Reshaping a nanobody against an archaeal SUI1 homolog

The target is the protein translation factor SUI1 homolog from Nitrososphaerota, or possibly one domain of it: MIGGKIMDVCNKCGLPMDLCVCQELEKEDSRIIVRLEMRRFRKPTTIIEGLASKSTDVSEIAKKLKNTLACGGSGKGKLVILQGDHRDVLKAHLVNLGFSETSIEVQ

The starting binder was a 117-residue nanobody: QVQLQESGGGLVQPGGSLRLSCAASGSDDGGFEMGWYRQAPGKQRELVAAITPFGTTSYADSVKGRFTISRDNAKNTVYLQMNSLKPEDTAVYYCTALDMFTDVEYWGQGTQVTVSS

Co-folded model of the target and the binder:
């Protein structure tokens, strides 16, 4: 018995939403690239690509990473842009957000 | 479509100061790097200053220490405070907005700055 709460059912897997792991599996199936761009005035910018799953809220991910890394950034579409070079630490932070380590390529 | 309107240009003596303003309209807030280019007669445009949506500022070496870029997000306006002006700063100054996600860049009409006795 799952607490007796209302049981929405996931339309992908058919399990109750309390037991559904589709979002977590989607995160693990995504190919994520963490790369650096040198923007105007040679300012480093970290780009996170490949966050586009149907259930991924890129803006929320950007908000969490900005707070954790104490940097500027924004998320839109399938991208998160972070001020500075964060390549050394981002894999760990993305894993903490639920992404599979094997899905993350740091370039 | 983003529209940019510059103001604050004019004639000033060497050593003087001017403050340029650039009001942006039609834009969706926080995805734009704002900047100032300048173009003197017979020269290529050069990027003078830029400010990211995150507040990080950058300057050309020729203006560091003399110019300050800032933005007021509530007014959707970017400023260029120009101090210790030199005749070499004489140019048409253009406000720009660069969409950091699409790389589309928008330009204002320009405002003339003339530094002369």
């Amino acid at each position: 018995m799952i607490g007796g709460k209302i049981m929405d059912v996931c339309n992908k897997c058919g399990l109750p939403m309390d037991l559904c792991v589709c979002q977590e599996l989607e995160k693990e199936d995504s190919r994520i690239i963490v790369r650096l761009e040198m923007r105007r005035f040679r300012k480093p910018t970290t780009i996170i690509e490949g966050l586009a799953s149907k259930s991924t809220d890129v803006s929320e991910i950007a908000k969490k990473l900005k707070n954790t890394l104490a940097c500027g950034g924004s998320g839109k579409g399938k991208l998160v842009i972070l001020q500075g070079d964060h390549r050394d630490v981002l894999k760990a932070h993305l894993v903490n957000l639920g992404f599979s380590e094997t899905s993350i390529e740091v370039q | 479509q983003v529209q940019l309107q510059e103001s604050g240009g004019g004639l000033v003596q060497p050593g003087g100061s001017l403050r340029l303003s650039c009001a942006a309209s039609g834009s969706d807030d926080g995805g734009f790097e704002m900047g100032w280019y300048r173009q003197a007669p017979g020269k290529q445009r050069e990027l003078v200053a830029a400010i990211t949506p995150f507040g990080t500022t950058s300057y050309a070496d020729s203006v560091k220490g003399r110019f300050t870029i800032s933005r007021d997000n509530a007014k959707n306006t970017v400023y260029l405070q120009m101090n210790s002006l030199k005749p070499e700063d004489t140019a048409v100054y253009y406000c720009t907005a660069l969409d950091m996600f699409t790389d589309v860049e928008y330009w204002g009409q320009g405002t003339q700055v003339t530094v002369s006795s």

Residues are numbered sequentially along each chain, without an antibody numbering scheme. The site lay mostly on the target's strands, with R40 and the loop residue F41 in one part, and the stretch from G72 to K76, along with L79, I81 and Q83, in another. The nanobody met it with all three CDRs and the framework residue L47.

Every structure and outcome here was computed by prediction, and none was measured in an assay. Each step altered the baseline, meaning the best design so far, and was compared with it. Changes always refer to binder residues.

The first step was T56H/S58H, in CDR2. T56 had hydrogen-bonded to the target's Q83, and S58 had rested against its F41. The variant was predicted to bind more loosely than the baseline. It had no reliable pose, so its contacts are unknown, but two rings may have been too bulky in place of small hydroxyl side chains.

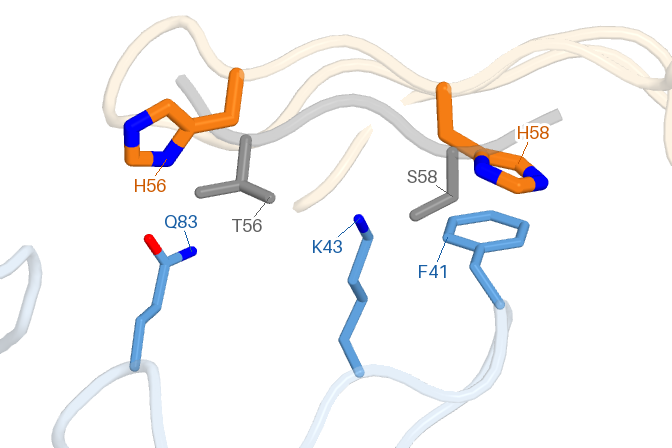
S58H and T56H near the target's F41, K43 and Q83, with old side chains in gray, new ones in orange and target residues in blue. Dashes in these pictures mark polar contacts in a single prediction; only those that persist from model to model count as bonds in the text.

G30S/P53S/T56S/S58N changed the same two positions, plus G30 in CDR1 and P53 in CDR2, neither of which had a consistent target contact. The modelled interface was worse, and the binder's placement was uncertain. Removing a glycine and a proline could have altered the loop shapes, though no single change can be blamed.

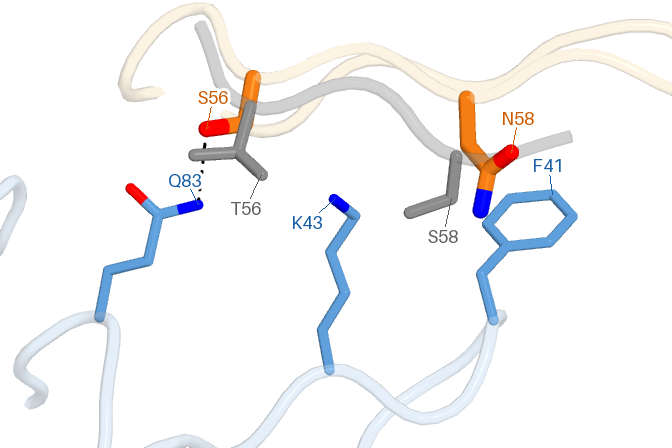
S58N and T56S beside the target's F41, K43 and Q83.

S58F/Y59Q/L98Y/F101T reached into CDR3. S58 and, faintly, Y59 had touched the target's F41, L98 had leaned on R40, and F101 had covered S74, G75, K76, L79 and I81. The target was expected to find this a looser partner. No dependable pose emerged. Threonine probably could not cover the broad patch that the phenylalanine ring had.

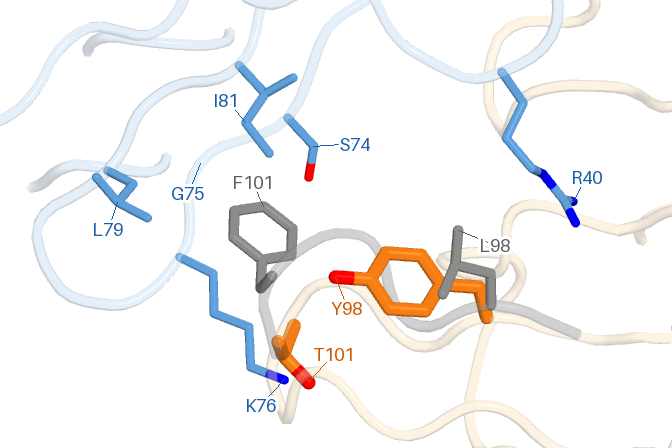
F101T and L98Y, laid onto the earlier design's pose, with the target's R40, S74 to K76, L79 and I81.

S58Y/F101Y put tyrosines at the serine beside the target's F41 and the phenylalanine over L79 and I81. Predicted binding was diminished, and the geometry was left unresolved. An added hydroxyl at 101 might be costly against nonpolar side chains, but the extra bulk at 58 could equally be responsible.

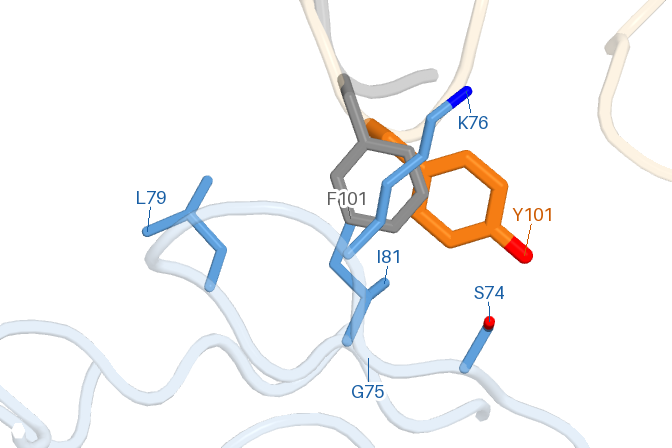
F101Y at the target's S74, G75, K76, L79 and I81.

F54T/F101I replaced two rings. F54 in CDR2 had lain across the target's G72, G73 and Q83, with F101 on the neighboring patch. This was computed to be an inferior binder, with no trustworthy pose. Glycines leave the backbone exposed, and a flat ring may lie on such a surface better than a branched side chain does.

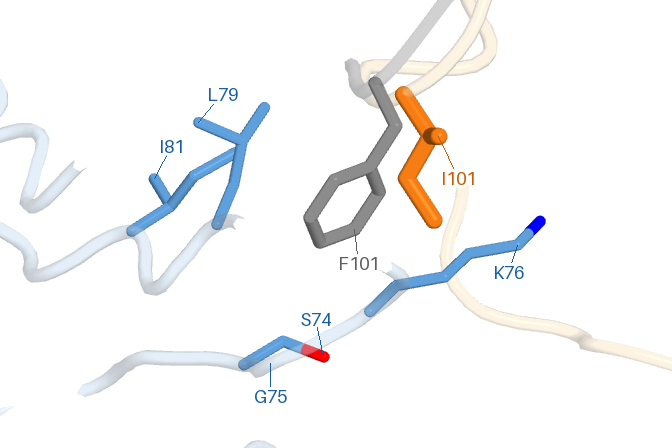
F101I, laid onto the earlier design's pose, against the target's S74 to K76, L79 and I81.

G30D/S58D introduced two acids, one at a glycine with no lasting contact and one at the serine next to the target's F41. The variant was predicted to be tighter and became the baseline. D58 kept the F41 contact and formed a salt bridge with K43, while D30 grazed S74. The binder's M34 also gained a backbone hydrogen bond to R40. Pairing a carboxylate with the lysine is the likeliest explanation, although the two changes were not separated.

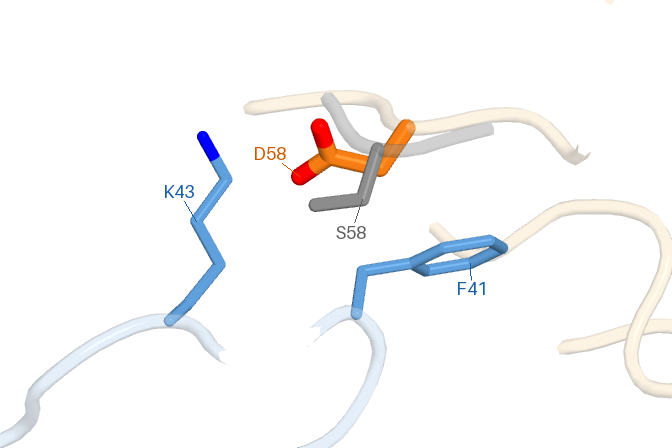
S58D with the target's F41 and K43.

M34V/D58W altered the CDR1 methionine whose backbone bonded to the target's R40, and the aspartate paired with K43. The modelled interface was far worse, and no pose could be relied on. Tryptophan cannot form a salt bridge and needs much more room. Position 34 usually faces a nanobody's core, so valine may also have disturbed the loop's support.

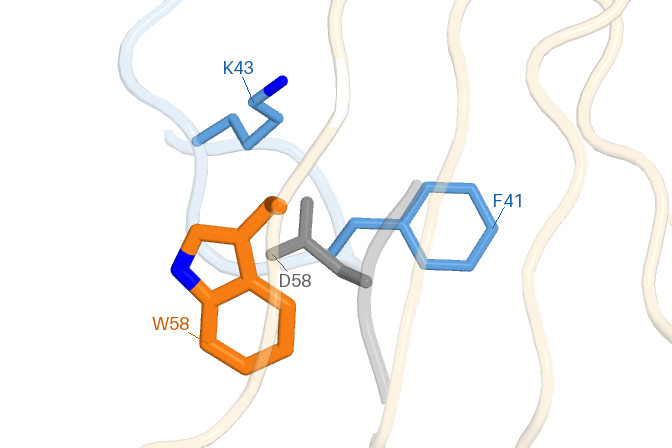
D58W next to the target's F41 and K43.

E33F/G35K was confined to CDR1. E33 had held the target's R40 through a salt bridge, side-chain packing and a backbone hydrogen bond, and G35 had just brushed it. The prediction was for a much looser partner, with no settled placement. Removing an acid and adding a positive charge beside an arginine probably made these surfaces a poor match.

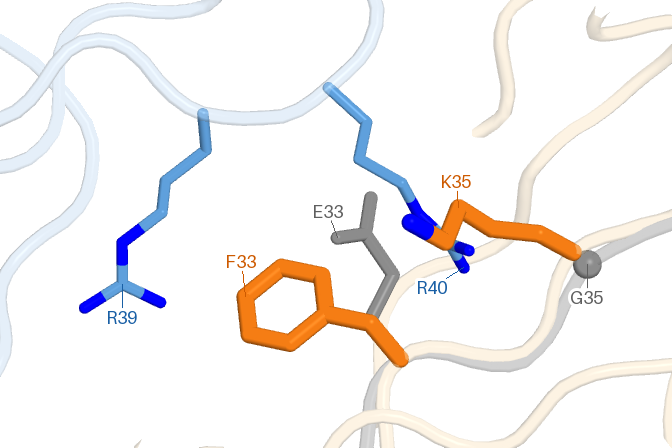
E33F and G35K, laid onto the earlier design's pose, near the target's R39 and R40.

In T52H/F54H/Y59I/F101I, T52 and Y59 had been in only light contact with the target's Q83 and F41, respectively. F54 had covered G72 to S74 and Q83, and F101 its patch from S74 to I81. Computed binding fell sharply, leaving no credible pose. Both phenylalanines were again gone, which suggests that large rings mattered here without saying which mattered more.

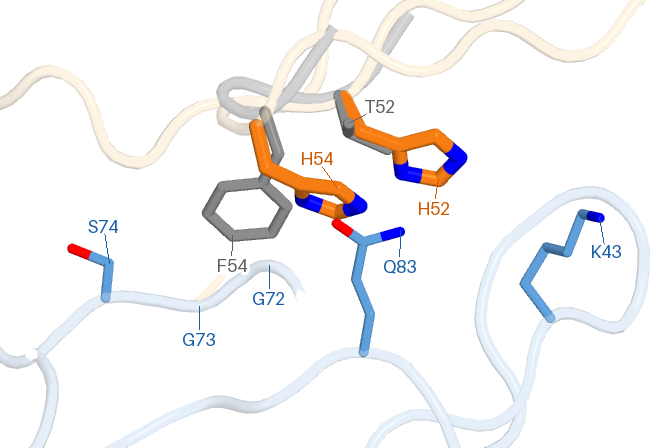
F54H and T52H, laid onto the earlier design's pose, with the target's K43, G72 to S74 and Q83.

G35L/F101N changed the glycine at the edge of the target's R40 and the ring over L79 and I81. The result was expected to be a far inferior binder, and its position on the target was unclear. Asparagine is small and polar for that patch, and leucine may have crowded the arginine.

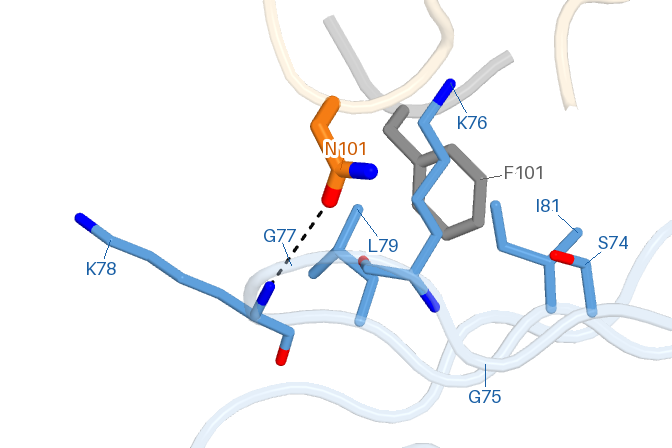
F101N facing the target's S74 to L79 and I81.

M34Y/A50S/D58E/L98V involved M34 and L98, both at the target's R40, A50 against F41, and D58 against F41 and K43. The variant was predicted to be much looser and had no convincing pose. Glutamate retained the charge at 58, so either its extra length mattered or the other changes did the damage.

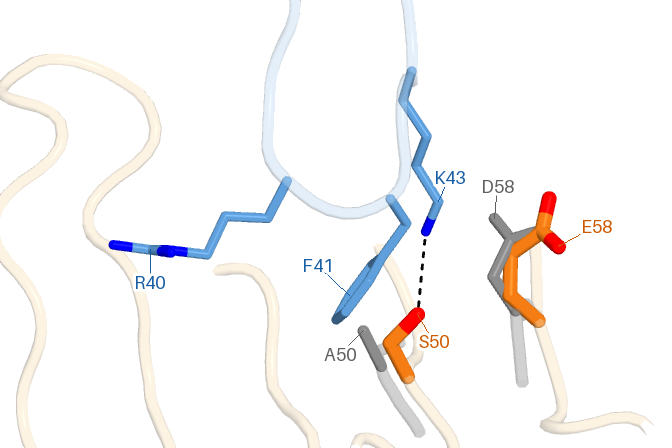
D58E and A50S around the target's R40, F41 and K43.

Y59F/L98M made conservative swaps at the tyrosine that skimmed the target's F41 and the leucine that lay against R40. The modelled interface was worse. F59 still skimmed F41, but M98 made only slight contact with R40, and the backbone hydrogen bonds from the binder's E33 and M34 to that arginine disappeared. A more flexible side chain may have held R40 in place less well.

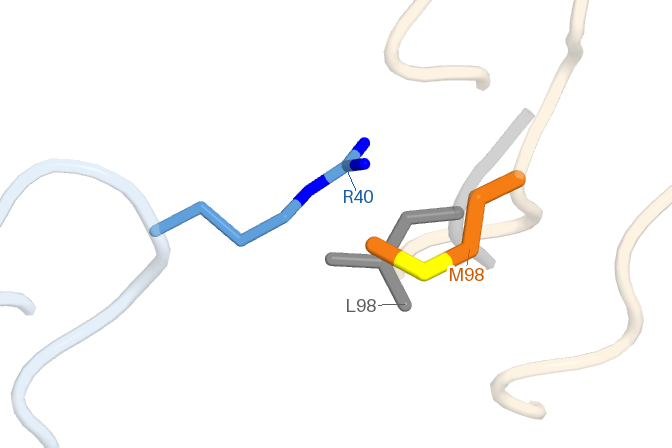
L98M beside the target's R40.

D30G/L98D removed the aspartate that grazed the target's S74 and put one in place of the leucine on R40. The target was expected to find this a looser partner, and the pose was indeterminate. An acid near an arginine looks attractive, but it may not have made up for losing the leucine's nonpolar surface and D30 together.

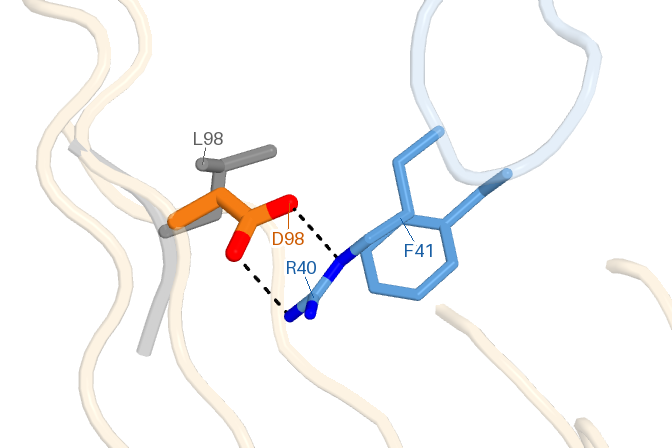
L98D near the target's R40 and F41.

D30N/T96P neutralized the aspartate near the target's S74 and replaced a threonine at the base of CDR3 that had hydrogen-bonded to R40. Predicted binding was greatly diminished, with no usable pose. Proline lacks both the hydroxyl and a backbone NH, so it may have distorted the strand leading into the loop.

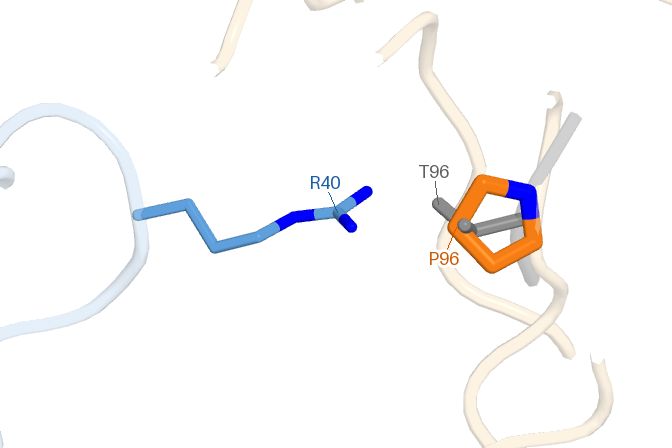
T96P, laid onto the earlier design's pose, by the target's R40.

F54W/T56S changed the CDR2 ring over the target's G72 to S74 and Q83, and the threonine bonded to Q83. This was computed to be a far superior binder, and it became the baseline. W54 covered G72 to S74 and hydrogen-bonded to Q83, while S56 kept its own bond there. The binder's M34 lost its backbone bond to R40, and M100 its contact with I81. The indole, a wider flat surface with a hydrogen-bond donor, plausibly drove the gain, though it was not tested apart from S56.

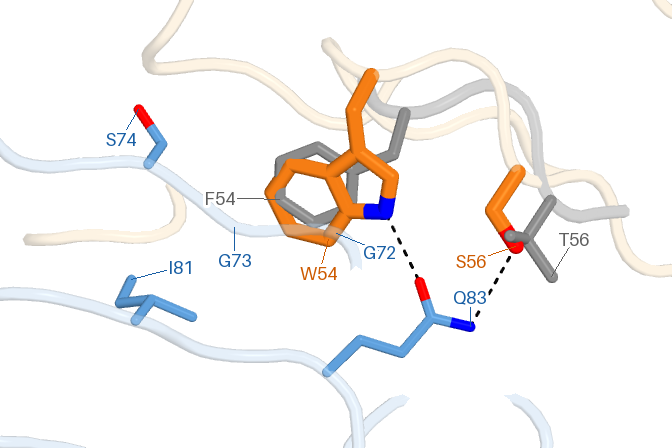
F54W and T56S with the target's G72 to S74, I81 and Q83.

In D28T/Y59A/T96Y/D103G, D28, Y59 and T96 had been only marginally in touch with the target's K76, F41 and R40, respectively. D103 in CDR3 had sat close to a like charge, the target's E37. The variant was predicted to be tighter, and all four changes were carried forward.

Y96 now lay against R40, which drew less contact from the binder's L98. T28 and G103 had no consistent contacts, and A59 still brushed F41. W54 gained contact with I81 and hydrogen bonds to S74 and the G73 backbone, while it and S56 lost their bonds to Q83. A ring on the arginine, relief of charge repulsion and the resettled tryptophan could each have helped.

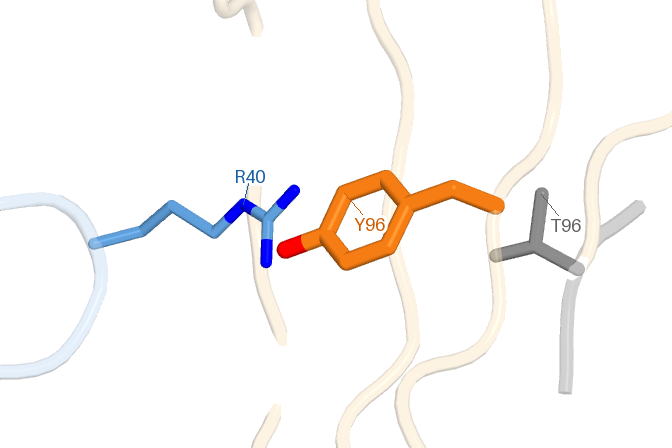
T96Y at the target's R40.

W54F/A59Y/Y96T/L98D restored three earlier residues and added an acid. W54 had bonded to the target's G73 and S74, Y96 had rested on R40, and A59 and L98 had lightly touched F41 and R40, respectively. The modelled interface was worse.

D98 formed a salt bridge with R39, T96 hydrogen-bonded to R40, S56 bonded to K43, and A50 met R40. F54 kept the tryptophan's packing but not its hydrogen bonds. The binder also lost a backbone bond between its D30 and S74, and a bond between its framework Y37 and R40. The new contacts apparently did not repay those losses.

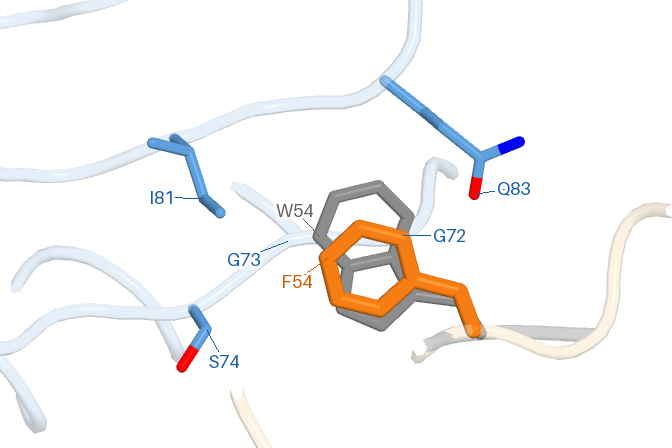
W54F over the target's G72 to S74, I81 and Q83.

D30S/D58N neutralized two aspartates. D30 had by then been hydrogen-bonding to the target's S74, including through backbone, and D58 had paired with K43 while touching F41. The prediction was for a much looser partner. S30 only grazed S74. N58 stayed on F41 and bonded to its backbone, but the salt bridge was gone, as was the packing of the binder's Y96 on R40. Since asparagine nearly matches aspartate in shape, charge probably mattered at 58, though the loss at 30 may share the blame.

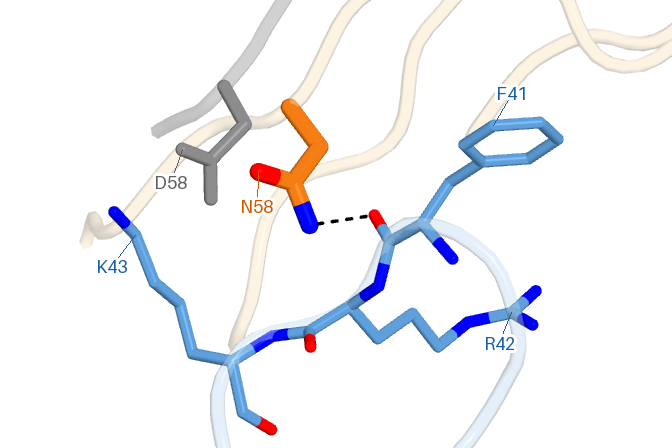
D58N beside the target's F41, R42 and K43.

D30G/P53S/W54F/Y96T changed D30 and W54, both bonded to the target's S74, along with Y96 on R40 and P53, which had no regular contact. Computed binding was greatly diminished. G30 and S53 made no lasting contacts, and F54 covered only G72 and G73. T96 and S56 hydrogen-bonded to R40 and Q83, respectively, and L98 returned to R40, but the binder's Y37 lost its bond there. Giving up the hydrogen bonds around S74 probably contributed to the drop.

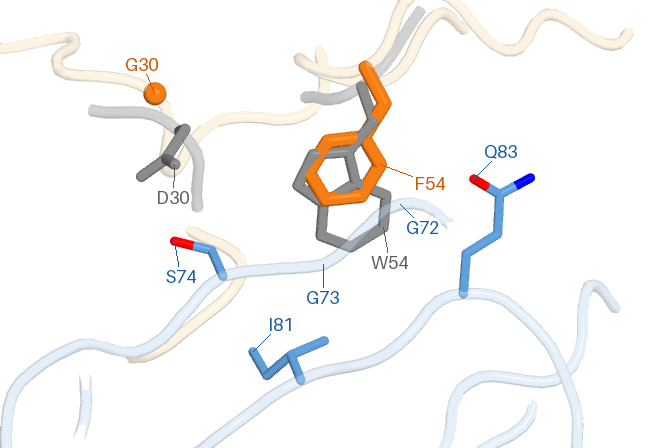
W54F and D30G with the target's G72 to S74, I81 and Q83.

The best design overall carried D28T/G30D/F54W/T56S/S58D/Y59A/T96Y/D103G. It had a confidently modelled interface and was predicted to bind far better than the starting nanobody.

Its sequence was: QVQLQESGGGLVQPGGSLRLSCAASGSTDDGFEMGWYRQAPGKQRELVAAITPWGSTDAADSVKGRFTISRDNAKNTVYLQMNSLKPEDTAVYYCYALDMFTGVEYWGQGTQVTVSS

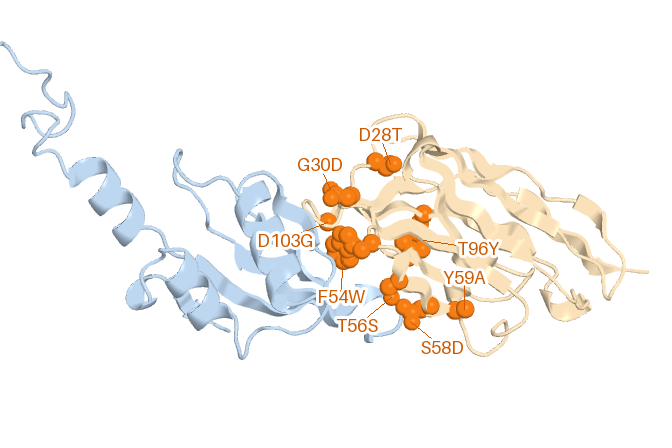
The whole final complex, with the target in pale blue, the binder in pale orange and side chains that differ from the start as orange spheres.

The predictions favor large rings over the target's glycine-rich stretch. Tryptophan at binder position 54 covered G72, G73, I81 and Q83 while hydrogen-bonding to G73 and S74, and aspartate at 30 also bonded to S74. Phenylalanine at 101 covered S74 to K76, L79 and I81, with M100 nearby on R39 and I81. Every variant that replaced F101 fared worse, though each carried other changes.

At the basic part of the site, the predictions favor well-placed acids combined with packing. The binder's D58 paired with K43 and joined L47 and the small A50 around F41. R40 took a salt bridge from E105, a hydrogen bond from Y37, and packing from Y96 and L47.

Since changes always came in groups, the cautions are inferences too. The predictions argue against bulky or neutral replacements for D58, smaller or more polar residues at 101, a positive charge or proline beside the target's R40, and perhaps an acid near its E37. They also suggest that a new salt bridge is not enough when established packing and hydrogen bonds are lost along with it.